# Substitutions in a nanobody modelled against ClgR

The starting design is a 118-residue nanobody (VHH) set against a helical surface of the transcriptional regulator ClgR. Nothing was assayed: all structures and effects on binding are model predictions.

Target sequence: MVLVRQEIGDVLRDFRLQKGRTLRQVASKASVALGYLSEVERGQKEASSEILASVAEALDTPISVIMHEVGDRIAVLEGLSTPSVPDSLPDDLVAEFDADMMVR

Starting nanobody: QVQLVETGGGLVQAGGSLRLSCATSGFTFRSNVAGWYRQAPGKERELVASIISTGYTNYADSVKGRFTISRDNAKNTISLEMNSLKPDDTAVYYCNIRIGGRGESDNWGQGTQVTVSS

Structure prediction before any mutation:
Amino acid sequence: MVLVRQEIGDVLRDFRLQKGRTLRQVASKASVALGYLSEVERGQKEASSEILASVAEALDTPISVIMHEVGDRIAVLEGLSTPSVPDSLPDDLVAEFDADMMVR
Amino acid sequence: QVQLVETGGGLVQAGGSLRLSCATSGFTFRSNVAGWYRQAPGKERELVASIISTGYTNYADSVKGRFTISRDNAKNTISLEMNSLKPDDTAVYYCNIRIGGRGESDNWGQGTQVTVSS
């Protein structure tokens, strides 16, 4: 069972692409080998907590934001049903926390 | 072949609103980032807003609170709702899809002109 590392890899790649950065730029800033980060993004290696923190910092993205997005991907997979997305709590308060963290 | 077609541009008075739409096709990758960029004459193309496949958004500071990006994966569309438009928002707006993986690719639409008059 290795779904979690694949979803983590996908999320890291999404944020890297969103920031407009290359794999080499992120690997260099995080002080990890380019090939290692490539394998992490492809779900072929599990990043340690320290590596994950270093990559998140290199992406200027809090780990909590990354893990929330990982959770969202996993929740979809566990539900197997996409048409009935429940309303979250009606609140921008969660989004405001995330946005405030990203600004910093 | 990835195809991106923008619509919804035009001329609008300052303070007004526009909604841009981007019809997307030709990709099925599980990991992609959609975005809107703009380029004013004599300036570099700049990010306006982006949204990852699960819905996490990012905005340029200059448009926060005024613009909203959204995506509808069932209809293969990416939208940019622009409110409280200013003359400085005048630019050609481009839809963009970045697809990850081994052959990472960056895909652009043809652009749609937005002109905000005072």

Numbering is sequential along each chain and follows no antibody scheme. In CDR1, Arg30 forms salt bridges with target Glu7 and Asp10, Ser31 hydrogen-bonds to target Asp14, and Val33 rests on target Asp14, Leu17 and Gln18. CDR2 covers target Asp14, Phe15, Gln18, Val65, Glu69 and Arg73, while CDR3 reaches target Arg16 and Leu17. Each variant is built on the current lead, initially this design.

(1) T28I/T54D alters Thr28 in CDR1, which has no steady target contact, and Thr54 in CDR2, which hydrogen-bonds to target Glu69 and packs against Arg73. Predicted affinity comes out behind the starting design, and no reliable pose emerges. Aspartate may be repelled by Glu69, although its effect is not isolated.

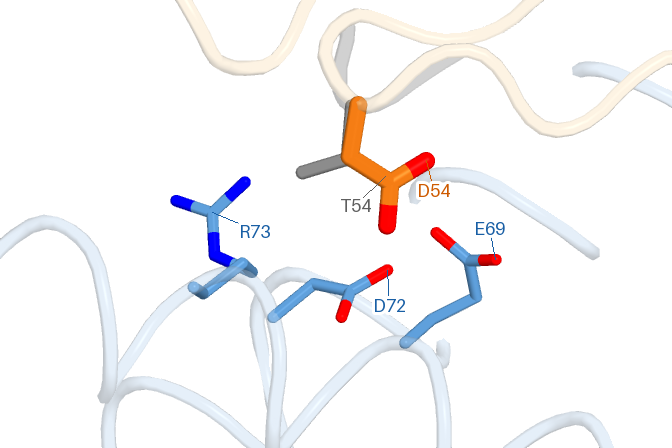
T54D overlaid on the earlier pose near target Glu69 and Arg73, with the old side chain gray, the new one orange and target residues blue. Throughout, dashed lines are the polar contacts of just the one model drawn; a bond that most other predictions lack is treated as absent in the text.

(2) R30S/S31H/Y56H/I99W replaces both CDR1 residues that bond to the target's acids, along with Tyr56 (CDR2), which lies on target Phe15, Val65 and Glu69, and Ile99 (CDR3), which grazes target Leu17. This binder is expected to bind less avidly than the current lead. Its placement is uncertain; losing the Arg30 salt bridges is one plausible cause.

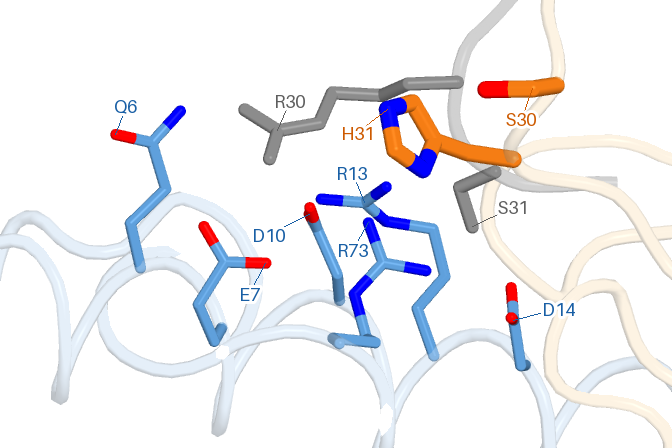
R30S and S31H overlaid on the earlier pose near target Glu7, Asp10 and Asp14.

(3) N58E changes a CDR2 asparagine that packs against target Gln18. The substitution seems to help modelled binding and becomes the current lead. Glu58 keeps that packing and adds a salt bridge to target Lys19. The new charge pair probably explains the gain, which comes even though binder Arg98 stops packing on target Leu17.

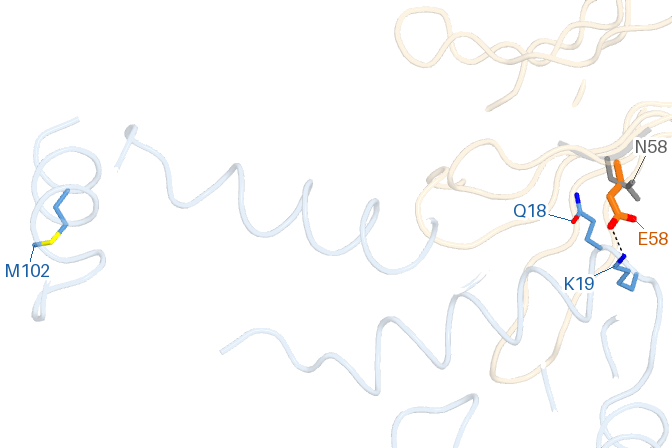
N58E beside target Gln18 and Lys19.

(4) R98K/I99L alters two CDR3 residues: Arg98 hydrogen-bonds to the backbone of target Leu17, and Ile99 brushes the same residue. Computed affinity comes out ahead of the current lead, and both substitutions are carried forward. Lys98 and Leu99 make only marginal contact with Leu17, so the contacts do not explain the gain.

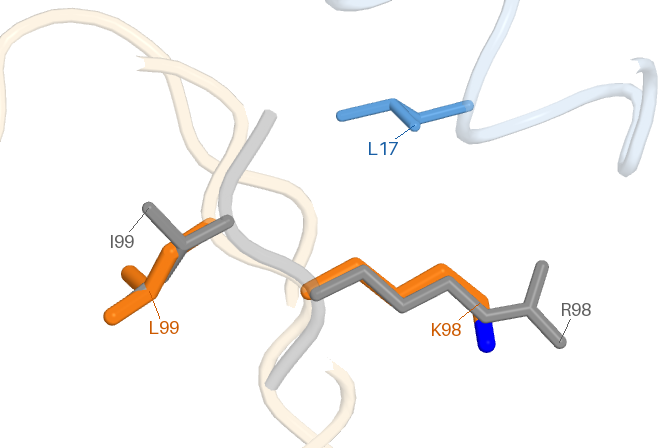
R98K and I99L near target Leu17, with the old binder overlaid on the new pose.

(5) I51L/Y56V changes CDR2 at Ile51, which grazes target Gln18, and Tyr56, which covers target Phe15, Val65 and Glu69. The variant is predicted to bind far less avidly than the current lead, and its pose is unresolved. Valine is probably too short to cover this largely nonpolar patch, though Leu51 may contribute.

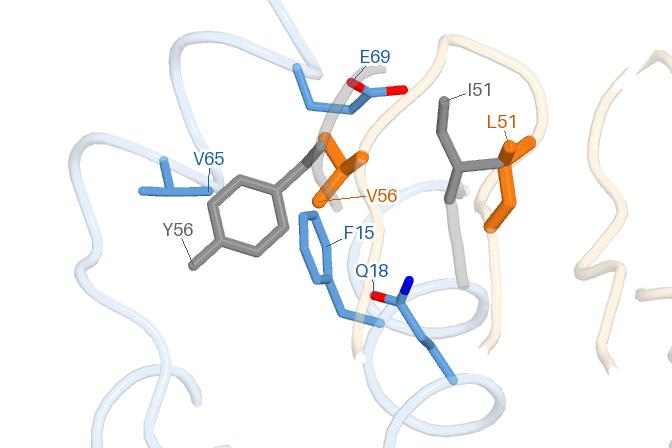
Y56V and I51L with target Phe15, Gln18, Val65 and Glu69.

(6) F29Y/E58N/K98Y/L99I alters Phe29 in CDR1, which lacks a steady target contact, Glu58, which pairs with target Lys19, and the two CDR3 residues skimming target Leu17. Together they seem to hurt predicted binding badly, leaving no dependable pose. Asn58 gives up the charge pair, but the size of the loss suggests that other substitutions also matter.

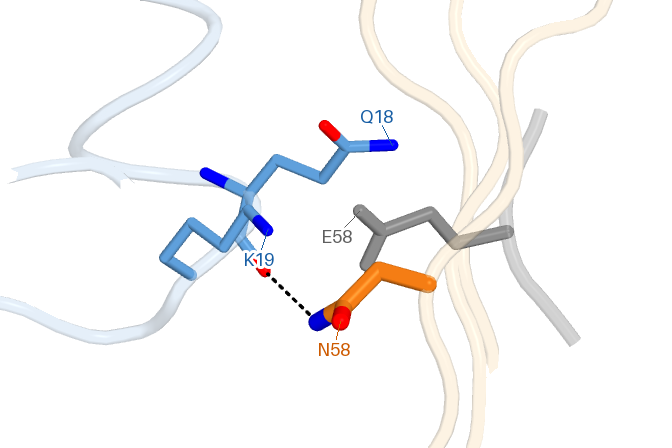
E58N beside target Gln18 and Lys19.

(7) T54S/L99I trims Thr54, which bonds to target Glu69 and leans on Arg73, and returns Leu99, at the edge of target Leu17, to isoleucine. Predicted affinity comes out ahead, making this the current lead. Ser54 keeps the hydrogen bond and packs on Glu69, binder Ser53 gains a backbone hydrogen bond with target Asp14, and Ile99 remains peripheral. Dropping a methyl group may let CDR2 settle better, though neither substitution is tested alone.

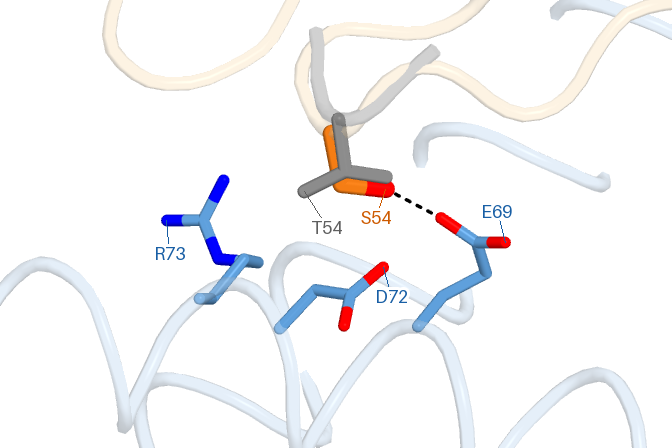
T54S with target Glu69, Asp72 and Arg73.

(8) S31A/G55Y replaces Ser31, hydrogen-bonded to target Asp14, and Gly55 in CDR2, which lightly touches target Glu69. The model expects much weaker binding than for the current lead and cannot place the binder reliably. Alanine lacks the bonding hydroxyl, and tyrosine may strain a turn suited to glycine.

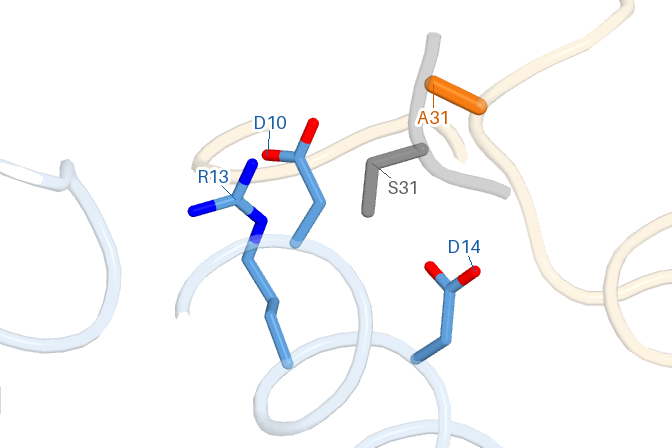
S31A overlaid on the earlier pose near target Asp10, Arg13 and Asp14.

(9) S31E/E104D alters Ser31, the partner of target Asp14, and Glu104 in CDR3, which pairs with target Arg16 but lies near the like-charged Glu41. The pair seems to hurt computed binding. The pose shifts: Glu31 only grazes target Arg13, while Asp104 keeps the salt bridge and packs on target Leu17. Binder Arg30 loses its packing on target Asp10, and binder Asn32 its backbone hydrogen bond with Asp14. An added acid beside these two aspartates may push CDR1 away.

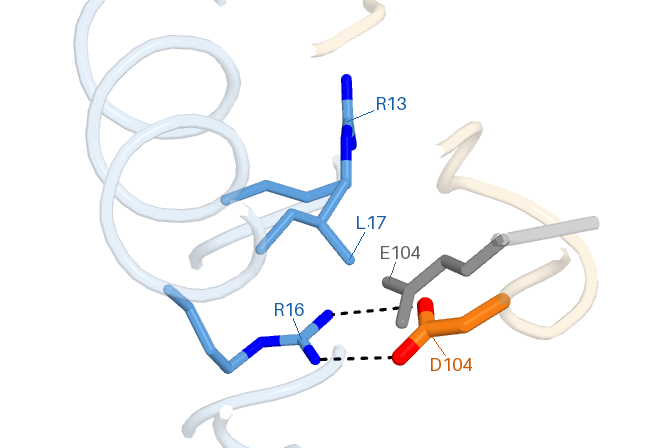
E104D with target Arg13, Arg16 and Leu17.

(10) S31P/E58R replaces Ser31, bonded to target Asp14, and Glu58, which rests on target Gln18. Modelled affinity falls far behind the current lead, with no trustworthy pose. Proline has no hydroxyl and restricts the backbone, and arginine would bring a like charge toward target Lys19; either could be responsible.

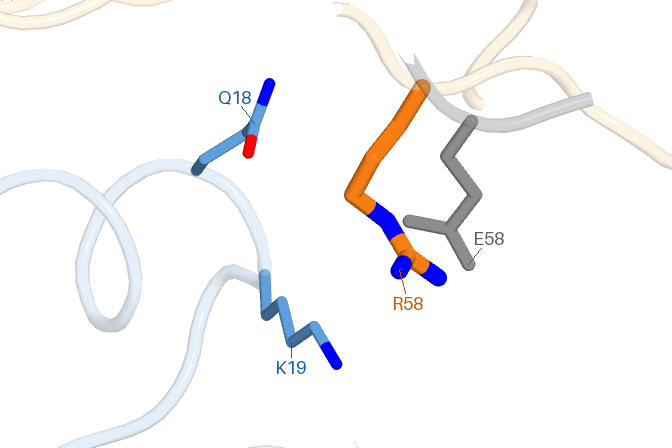
E58R beside target Gln18 and Lys19.

(11) S50W/S54D/Y56R/T57Y changes four CDR2 residues. Ser50 and Ser54 hydrogen-bond to target Gln18 and Glu69 respectively, Tyr56 covers target Phe15 and Val65, and Thr57 brushes Gln18. This binder is predicted to bind far less avidly than the current lead, and its position is undefined. Possible causes include crowding by tryptophan, an acid facing Glu69 and a charge on the nonpolar patch.

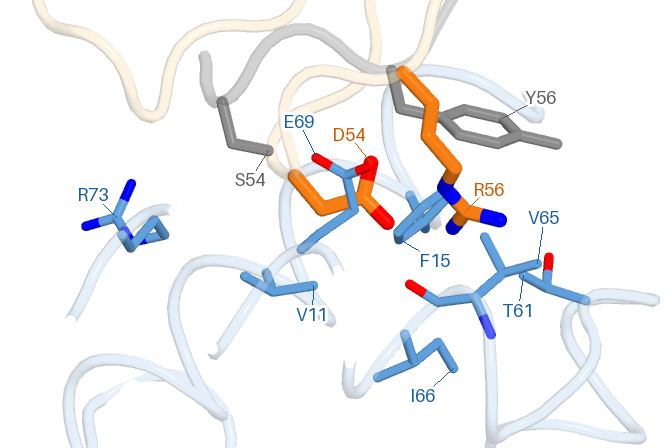
Y56R and S54D overlaid on the earlier pose near target Phe15, Val65, Glu69 and Arg73.

(12) I52Q/Y56F/R102P/G103D alters Ile52 in CDR2, which packs on target Asp14, Phe15, Gln18 and Glu69, Tyr56 on the nonpolar patch, and two CDR3 residues without steady target contacts. The set seems to help predicted binding and becomes the current lead. In a shifted pose, Gln52 hydrogen-bonds to target Gln18 and Arg73, Phe56 retains the tyrosine's packing, and Pro102 and Asp103 still make no steady contact. Binder Ser54 also bonds to Arg73, while binder Arg30 moves away from that like charge, giving up a backbone hydrogen bond with it and packing on target Asp10. Better polar pairing around Arg73 may explain the gain, but no substitution is isolated.

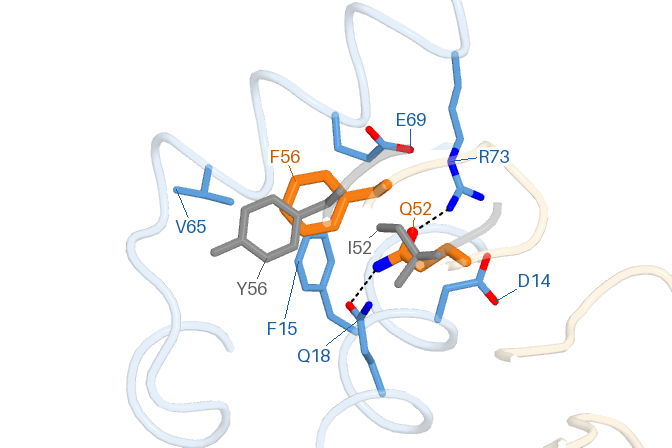
I52Q and Y56F with target Asp14, Phe15, Gln18, Val65, Glu69 and Arg73.

(13) R30A/V33I/S54R/E58D alters the salt-bridge partners of target Asp10 and Lys19, along with Val33, packed on target Asp14, Leu17 and Gln18, and Ser54, bonded to target Glu69 and Arg73. Computed affinity comes out far behind the current lead, and no pose is convincing. Both salt bridges are put at risk, and Arg54 may be repelled by Arg73.

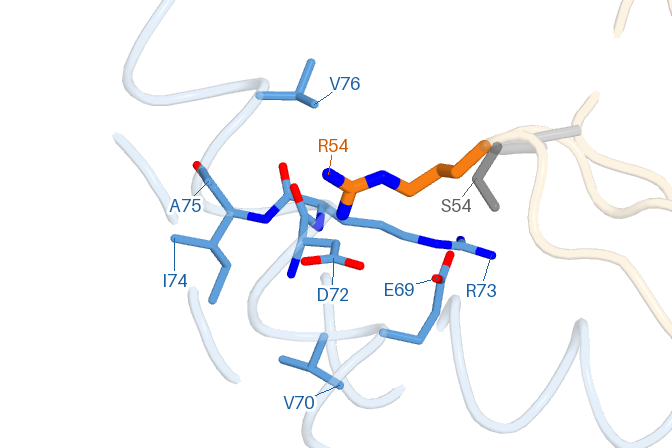
S54R overlaid on the earlier pose near target Glu69, Asp72 and Arg73.

(14) E58D/K98L shortens Glu58, paired with target Lys19, and replaces Lys98, which now packs on target Leu17. The variant is expected to bind less avidly than the current lead. Leu98 keeps the packing, but Asp58 loses the salt bridge and only skims target Gln18. As the pose shifts, binder Glu104 parts from target Arg16 and Glu41, and binder Val33 from Gln18. Aspartate may be too short to reach Lys19.

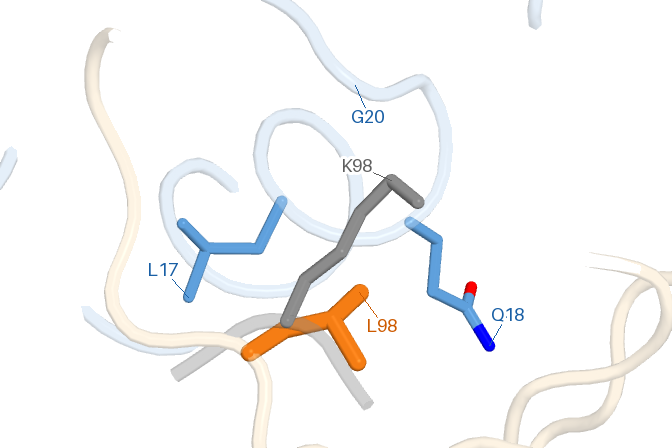
K98L with target Leu17, Gln18 and Gly20.

(15) G100L adds a side chain to a CDR3 glycine that brushes target Arg13 and Leu17. It seems to hurt modelled binding severely, and no reliable pose remains. The loop probably needs the small size or backbone freedom of glycine here.

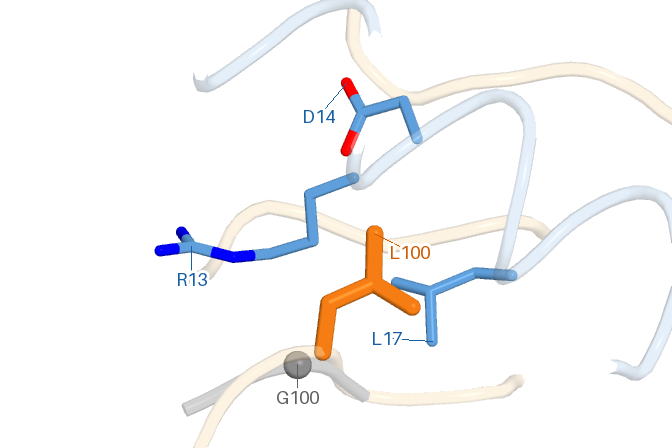
G100L overlaid on the earlier pose near target Arg13, Asp14 and Leu17.

(16) I51Y enlarges a CDR2 residue in slight contact with target Gln18. Predicted affinity comes out far behind the current lead. Tyr51 has no steady target contact, so the interface offers little explanation. This position usually faces a nanobody's core, where tyrosine could distort the base of the loop.

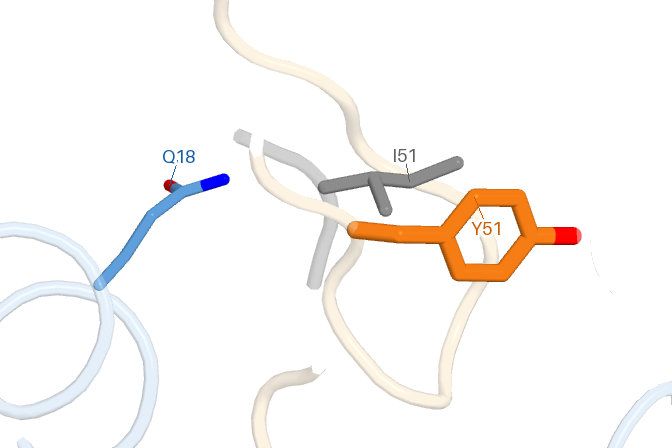
I51Y near target Gln18.

The best design overall is variant 12, carrying I52Q/T54S/Y56F/N58E/R98K/R102P/G103D. It is predicted to bind far better than the starting design, with moderate confidence in its interface.

Final nanobody: QVQLVETGGGLVQAGGSLRLSCATSGFTFRSNVAGWYRQAPGKERELVASIQSSGFTEYADSVKGRFTISRDNAKNTISLEMNSLKPDDTAVYYCNIKIGGPDESDNWGQGTQVTVSS

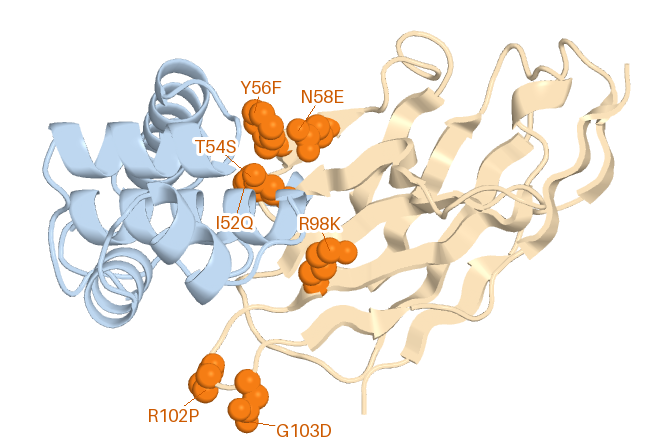
The final complex, with the target pale blue, the binder pale orange and side chains that differ from the start as orange spheres.

The predictions favor an interface centered on CDR2. The best-supported choice is glutamate at binder position 58, long enough to reach target Lys19. They also favor an aromatic ring at 56 over target Phe15 and Val65, and neutral hydrogen-bonding residues (Ser50, Gln52, Ser54) facing target Gln18, Glu69 and Arg73. On the flanks, binder Arg30 and Glu104 pair with target Asp10 and Arg16, binder Ser31 bonds to target Asp14, and binder Val33 and Lys98 rest on target Leu17.

The predictions most clearly disfavor leucine in place of Gly100 and tyrosine in place of Ile51, although both original residues hardly contact the target. On weaker evidence from combined substitutions, they also argue against replacing Ser31, placing a charge at 54, putting a small or charged residue at 56, and shortening or reversing the acid at 58.